User: The target is a macro domain-containing protein: MLKMKTGNLIDAAKAGEVTVIAHCCNCMCNMGAGIAPQIKRAFPYAYAADLDTMAGDQSKLGCFSLGVPDEQSDPLVYNLYGQYRYGYNAKGRQLDYDALYDALIAMANDLLLRDQKCKIGLPMIGAGHAGGNWAIIQVMIEETLVKTGHDVTIYKL

The starting nanobody, numbered sequentially, is: EVQLLESGGGEVQPGGSLRLSCAASGFTLSSYTMSWYRQAPGKQREWVSIIFPGGRTSYAESVKGRFTISRDNAKNTLYLQMSSLRAEDTAVYYCARAKGRGVWSRDEKNYRYWGQGTLVTVKP

The predicted pose of the binder on its target:
């Protein structure tokens, strides 16, 4: 089931409304735009997982890194590598639709190892500074995370 | 039960080639992130190469262009083709399966299963 909710994803995750969150992440190990700075501050283990990869490695596209919290009340955080670069100097869409879709599939498959239905919180991933079309991205989320049995809530402000 | 068994190590002259194999049992190799690591005498174990379920690969800078990771899904076997070998490539080589299926990580803590290793010696 996918639903939309007005609210702050970070606050919802800390309140236990969702146990898994994900965001579209660049491959440069730089959480500087969109929701990424808030994730870095609230869930520093997510950025630590990103730093355990290779900055600038194109093989990250379509993969994820995973922030595992020390505290049971904090969420798992999937850094989905759906774009290679970041920044305001880009002349077009930074989002790589194929990479985001592959990363969502990889996330869905990884969640099957946990053998439980998850409450997943997402921002409008890929649609902000990355320049993606939300209608396309929403279908991707439905065909991956929702289709594999998870409750997905999209948080928008 | 999950098992990984490396083979193909040995002695080789500088500039030579070897192919390492890692036979996997107890799981479908192509469903998980797999890596090669190596450990030279007296040194920390270091990441060498990674392959993902989708077939993407990546390499440590020190081996890029000389080593190729691949797999044969029918044989459930991972390979490391090494060429242009140098003295500094002398190490015990390990294959490892990640905890996750599509996870990108060089951190040893994200690898749950390890082989026993195979020794590669490049003569001076």
């Amino acid at each position: 089931m996918l639903k939309m909710k007005t609210g702050n994803l970070i606050d919802a995750a800390k309140a236990g409304e969702v146990t898994v969150i994900a965001h579209c992440c660049n491959c440069m190990c730089n959480m500087g735009a969109g929701i990424a700075p808030q994730i870095k501050r609230a869930f520093p283990y997510a950025y630590a997982a990103d730093l355990d990869t290779m900055a600038g490695d194109q093989s990250k596209l379509g993969c994820f890194s995973l922030g595992v919290p020390d505290e049971q009340s904090d969420p798992l955080v999937y850094n989905l590598y759906g774009q290679y670069r970041y920044g305001y100097n880009a002349k077009g869409r930074q989002l790589d639709y194929d990479a985001l879709y592959d990363a969502l599939i990889a996330m869905a498959n990884d969640l099957l190892l946990r053998d439980q239905k998850c409450k997943i919180g997402l921002p409008m991933i890929g649609a902000g500074h990355a320049g993606g079309n939300w209608a396309i991205i929403q279908v991707m989320i439905e065909e991956t995370l929702v289709k594999t049995g998870h409750d997905v809530t999209i948080y928008k402000l | 039960e999950v098992q990984l068994l490396e083979s193909g190590g040995g002695e080789v002259q500088p500039g030579g080639s070897l192919r390492l194999s890692c036979a996997a049992s107890g799981f479908t190799l192509s469903s998980y992130t797999m890596s090669w690591y190596r450990q030279a005498p007296g040194k920390q174990r270091e990441w060498v190469s990674i392959i993902f379920p989708g077939g993407r690969t990546s390499y440590a800078e020190s081996v890029k262009g000389r080593f190729t990771i691949s797999r044969d899904n029918a044989k459930n076997t991972l390979y490391l083709q090494m060429s242009s070998l140098r003295a500094e490539d002398t190490a015990v080589y390990y294959c490892a399966r990640a905890k996750g299926r599509g996870v990108w990580s060089r951190d040893e803590k994200n690898y749950r299963y390890w082989g026993q290793g195979t020794l590669v010696t490049v003569k001076p």

Expert: Every verdict on binding comes from a predicted interface, so structures and outcomes alike are computed, not measured.

User: The binder's Trp104, in CDR3, rests against target Thr53, Met54, Lys60 and Cys63, hydrogen-bonds to Ser59 and pairs backbones with Phe64. Does W104K leave binding intact?

Expert: No, it impairs predicted binding, and no reliable pose emerges. A flexible, charged lysine probably cannot replace the broad indole ring.

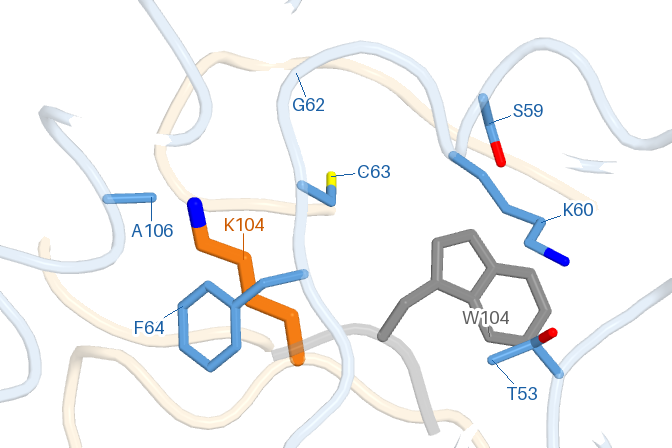
W104K is overlaid on the earlier pose, old side chain gray and new orange, with target residues including Thr53, Lys60 and Cys63 in blue. Only one of the repeated predictions is pictured each time, with dashes for its possible hydrogen bonds; the text goes by what most predictions agree on, which may be fewer bonds.

User: Evaluate W104P, at the same tryptophan: better binder, worse binder, or equivalent?

Expert: A worse binder in the prediction, with uncertain placement. Proline lacks both the indole and a backbone NH, so packing and backbone pairing may both suffer.

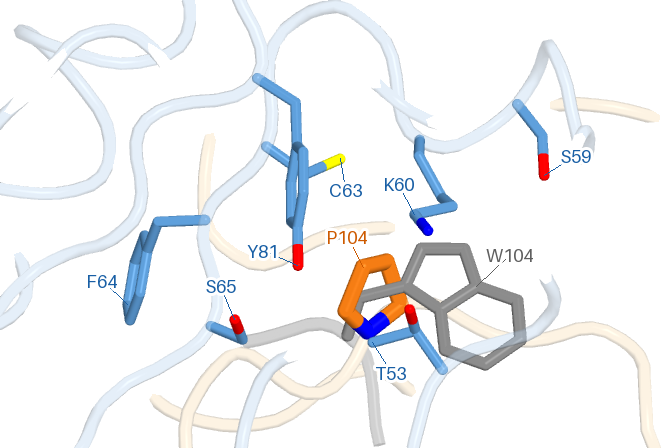
W104P is shown with target Ser59, Cys63 and Phe64.

User: Ser58 in the binder's CDR2 hydrogen-bonds to target Asp57. Tell me what S58R does to affinity.

Expert: It lowers predicted affinity, leaving no dependable pose. Arginine complements aspartate's charge but is probably too long for this spot.

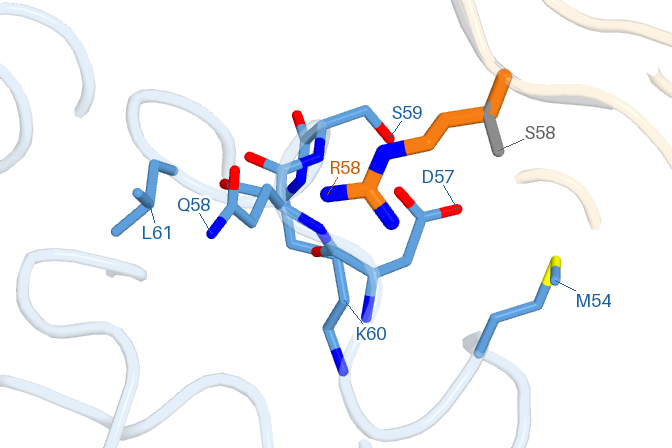
S58R is overlaid on the earlier pose near target Met54, Asp57 and Ser59.

User: With S58N replacing that same serine, does the binder become less sticky?

Expert: Yes, it is predicted to be less sticky, and its placement is unclear. Even a modestly larger polar group seems unable to match serine's fit against target Asp57.

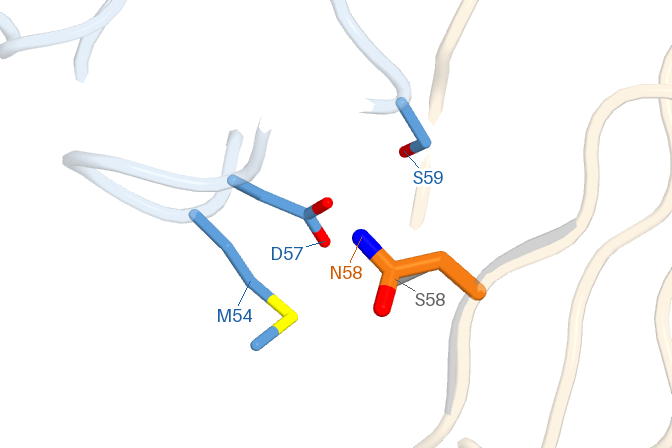
S58N is overlaid on the earlier pose beside target Met54, Asp57 and Ser59.

User: The binder's Gly102, in CDR3, only grazes target Cys63 and Phe64. Does G102Y leave binding intact?

Expert: No, modelled binding weakens, without a convincing pose. A rigid ring may be hard to accommodate here.

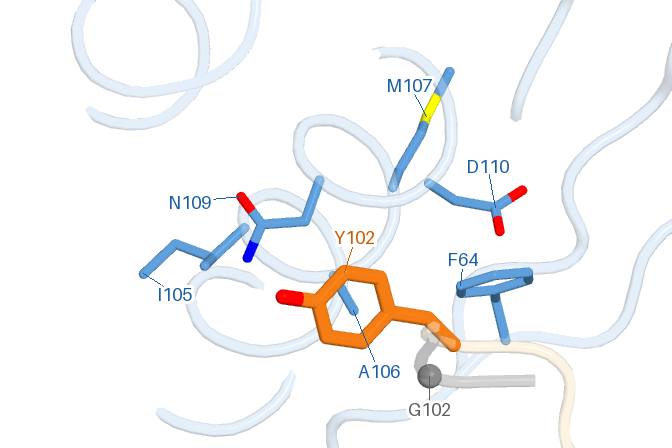
G102Y is overlaid on the earlier pose near target Phe64, Ala106 and Asp110.

User: Arg56 in CDR2 lies against target Ser59 and hydrogen-bonds to the Leu61 backbone. Is R56L better, worse or equivalent?

Expert: Worse, by prediction, with no trustworthy pose. Leucine's side chain cannot donate a hydrogen bond, which may explain the loss.

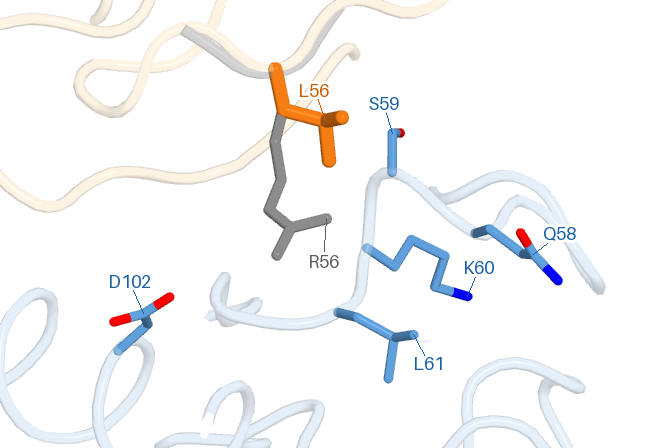
R56L is overlaid on the earlier pose near target Gln58, Ser59 and Leu61.

User: Back at the binder's lightly touching Gly102, what does G102R do to affinity?

Expert: It leaves predicted affinity about unchanged, so the starting design remains the current lead. Arg102 meets target Cys63, Asp102 and Ala106 and pairs backbones with Phe64, while binder Phe52 gains target Ser59. However, binder Arg56 and Arg101 lose their hydrogen bonds to target Leu61 and Asp110, plausibly cancelling the gains.

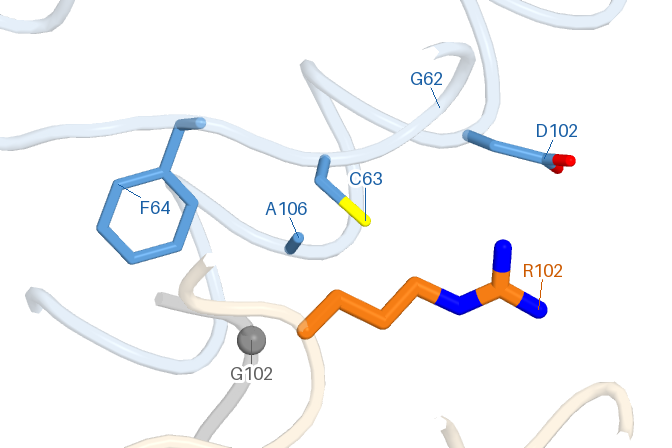
G102R is shown with target Cys63, Phe64, Asp102 and Ala106.

User: Val103 in CDR3 leans on target Phe64. With V103Y, does the binder become less sticky?

Expert: No, it is predicted to be far stickier, and becomes the current lead. Tyr103 keeps target Phe64, reaches Leu66 and Asp110, and hydrogen-bonds to that aspartate. Binder Gly102 gains backbone pairing with target Phe64, though binder Arg101 loses its bond to Asp110. The ring likely covers the hydrophobic strand while carrying its hydroxyl to the helix.

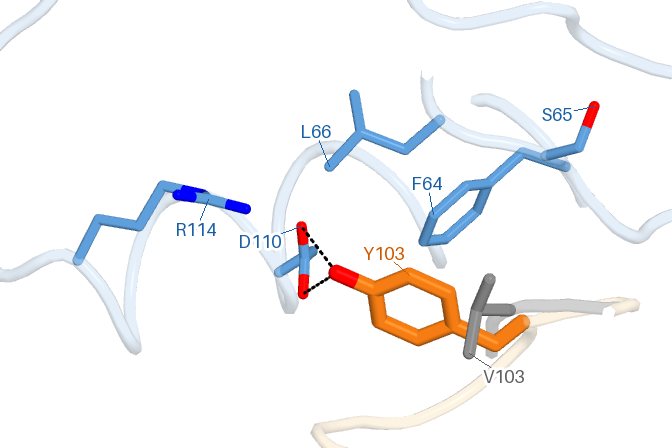
V103Y is shown with target Phe64, Leu66 and Asp110.

User: Arg106 in CDR3 hydrogen-bonds to the target backbone at Leu51, Asp52 and Thr53 and touches Met54. Does R106V leave binding intact?

Expert: Yes, predicted binding is essentially untouched, and the current lead stays. The binder sits differently, with Val106 making no consistent contact. The contacts do not explain why this costs so little.

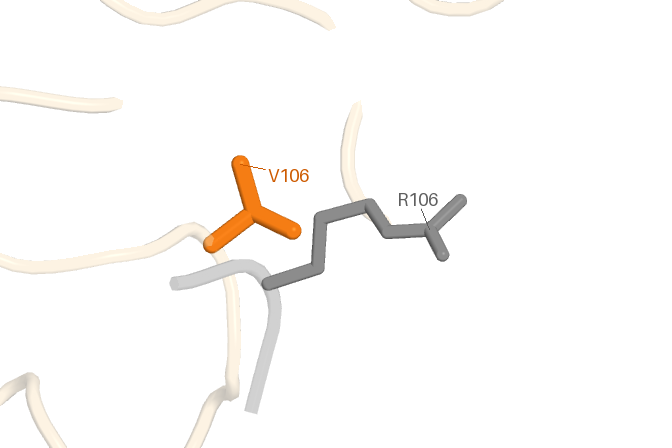
R106V is shown with the old binder overlaid on the new pose and no target residue near enough to draw.

User: The binder's Tyr103 contacts target Phe64, Leu66 and Asp110. Evaluate Y103L.

Expert: A worse binder, as modelled. Leu103 touches target Phe64 and Ser65 but misses Leu66 and Asp110, probably for lack of reach and a hydroxyl. Binder Arg106 also loses its bond to target Leu51, and new contacts from binder Tyr32 and Arg101 to target Leu113 do not compensate.

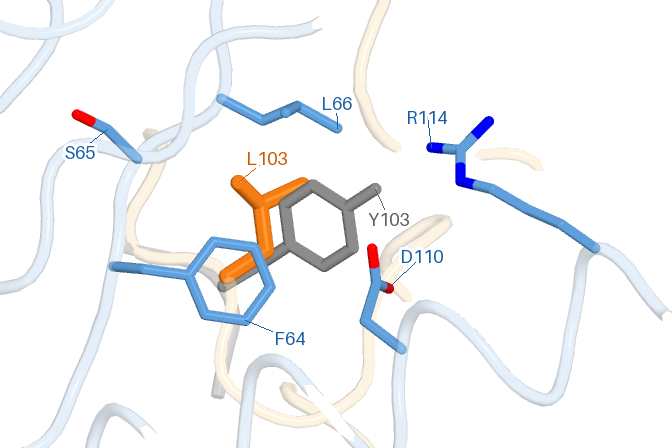
Y103L is shown with target Phe64, Ser65, Leu66 and Asp110.

User: The binder's Trp104 still sits among target Thr53, Met54, Lys60 and Cys63. Tell me what W104S does to affinity.

Expert: It lowers computed affinity sharply. The pose changes and Ser104 finds no lasting contact, suggesting that the indole anchors the loop.

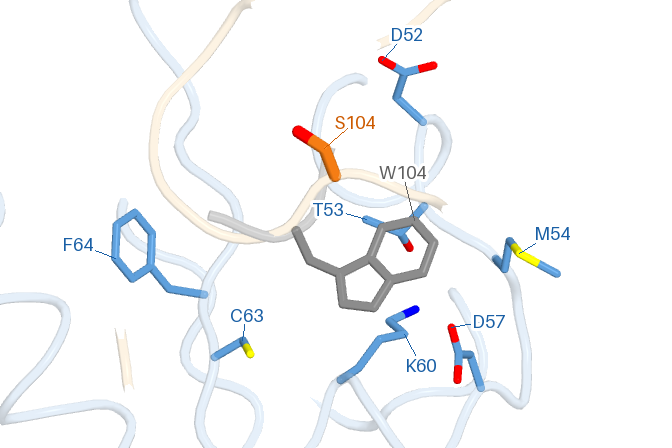
W104S is shown with target Thr53, Met54, Lys60 and Cys63.

User: Phe52 in CDR2 touches target Ser59 and Cys63. With F52I, does the binder become less sticky?

Expert: No, it is predicted to be stickier, and the substitution joins V103Y in the current lead. Ile52 keeps only target Cys63, while binder Arg56 shifts its hydrogen bond from the backbone of target Ser59 to that of Gln58. The smaller side chain may let CDR2 settle better.

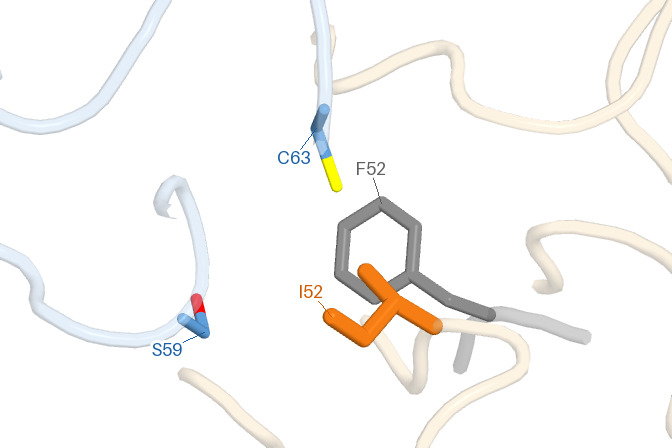
F52I is shown with target Ser59 and Cys63.

User: Asp107 in CDR3 lies against target Asp52, another negative charge. Does D107N leave binding intact?

Expert: Yes, and it improves predicted binding, making this design the current lead. Asn107 keeps the contact and hydrogen-bonds to target Asp52. A neutral amide of similar size probably turns repulsion into attraction.

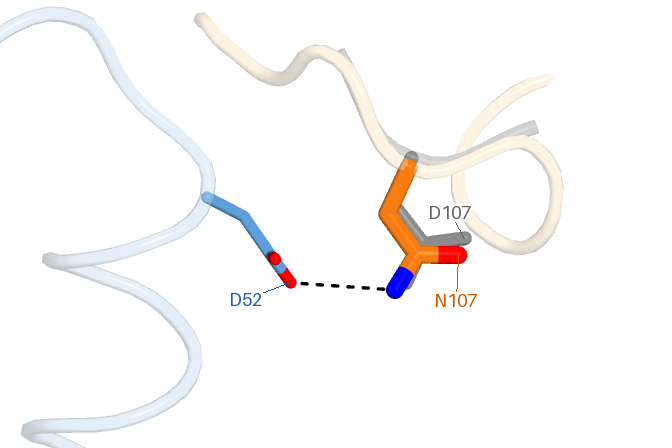
D107N is shown with target Asp52.

User: The binder's Tyr103 covers target Phe64 and Leu66 and hydrogen-bonds to Asp110. Is Y103F better, worse or equivalent?

Expert: Worse in the prediction. Phe103 retains target Phe64 and Leu66 but loses Asp110, and binder Arg106 loses its bond to target Leu51. Since only the hydroxyl is removed, that group appears to matter in its own right.

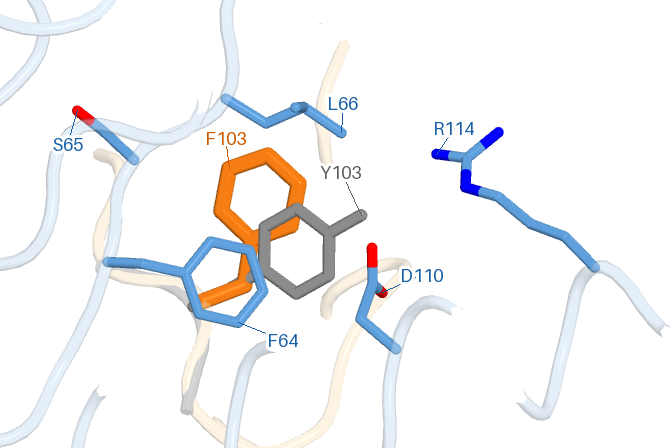
Y103F is shown with target Phe64, Leu66 and Asp110.

User: Arg101 in CDR3 now just brushes target Phe64, Ala106 and Asn109. What does R101L do to affinity?

Expert: Expected affinity is about the same, and the current lead stays. Leu101 rests on target Asn109, but this position seems to contribute little.

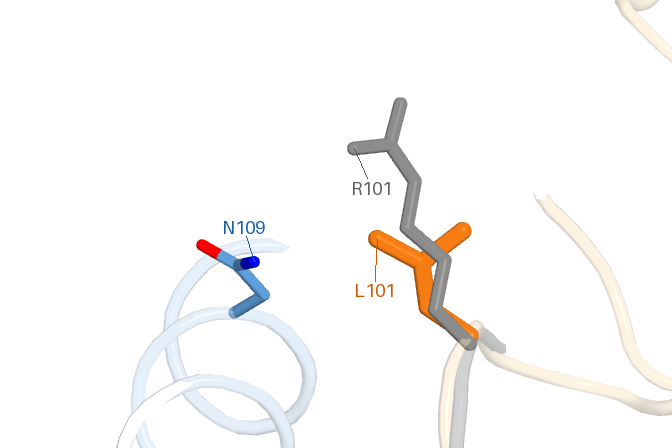
R101L is shown with target Asn109.

User: The binder's Arg56 now lies along target Gln58 and Ser59, bonding to the Gln58 backbone. Does R56L make the current lead less sticky?

Expert: Yes, far less sticky, as modelled. Leu56 keeps only target Ser59. As in the starting design, arginine's reach and its bond to the target backbone are probably what is missed.

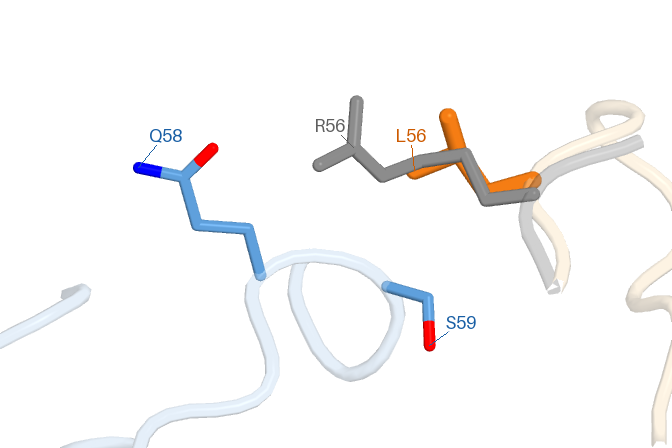
R56L is shown with target Gln58 and Ser59.

User: Ser105 in CDR3 hardly contacts target Asp52. Does S105A leave binding intact?

Expert: No, it impairs predicted binding. Ala105 is just as marginal, but binder Asn107 loses its packing and side-chain hydrogen bond with target Asp52, which bonds to the backbones of binder Arg106 and Asn107 instead. Serine may act indirectly by shaping the loop.

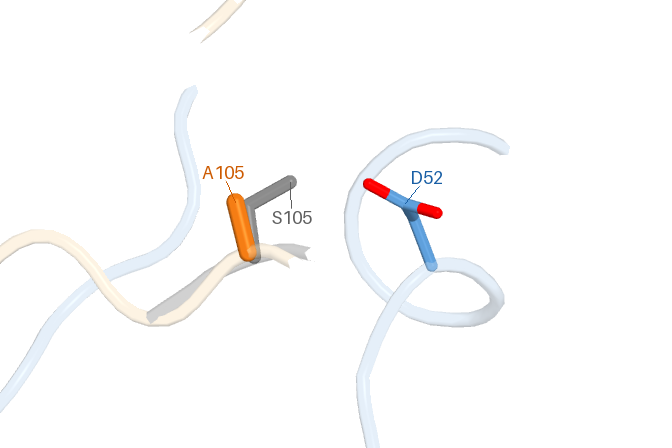
S105A is shown with target Asp52.

User: The binder's Ser58 still hydrogen-bonds to target Asp57. Evaluate S58Y.

Expert: A far worse binder by prediction, with no credible pose. Like arginine and asparagine, tyrosine is probably too large here.

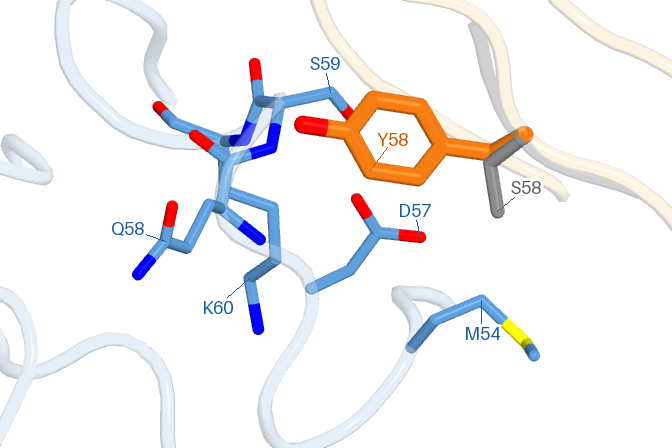
S58Y is overlaid on the earlier pose near target Met54, Asp57 and Lys60.

User: Which design ranks highest overall?

Expert: F52I/V103Y/D107N, with a confidently modelled interface and far better predicted binding than the start: EVQLLESGGGEVQPGGSLRLSCAASGFTLSSYTMSWYRQAPGKQREWVSIIIPGGRTSYAESVKGRFTISRDNAKNTLYLQMSSLRAEDTAVYYCARAKGRGYWSRNEKNYRYWGQGTLVTVKP

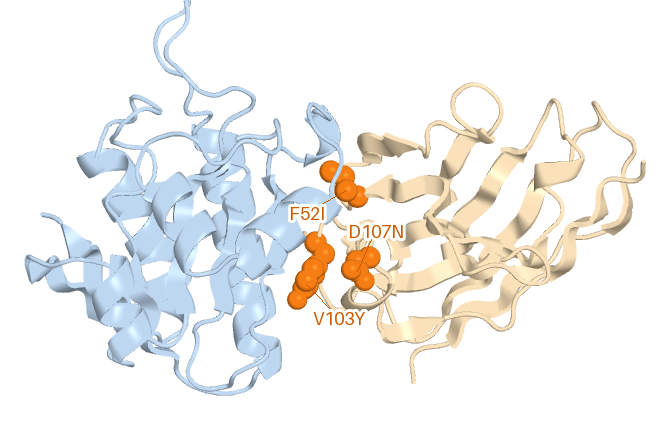
The final complex shows the target in pale blue, the binder in pale orange and the substituted side chains as orange spheres.

User: What does this target want from a binder?

Expert: The predictions favor two neighboring aromatics in CDR3: Trp104 against target Thr53, Met54, Lys60 and Cys63, and Tyr103 across target Phe64 and Leu66, with its hydroxyl reaching Asp110. They also favor keeping binder Ser105 and placing a neutral Asn107 opposite target Asp52. In CDR2, they prefer a compact, hydrophobic Ile52 on target Cys63, a long Arg56 donating to the target backbone, and a small Ser58 bonded to target Asp57.

On the binder, they argue against replacing Trp104, dropping the hydroxyl at 103 or 105, enlarging 58, or placing leucine at 56, tyrosine at 102 or a negative charge at 107. R101L, G102R and R106V are tolerated without predicted gain, though R106V changes the pose.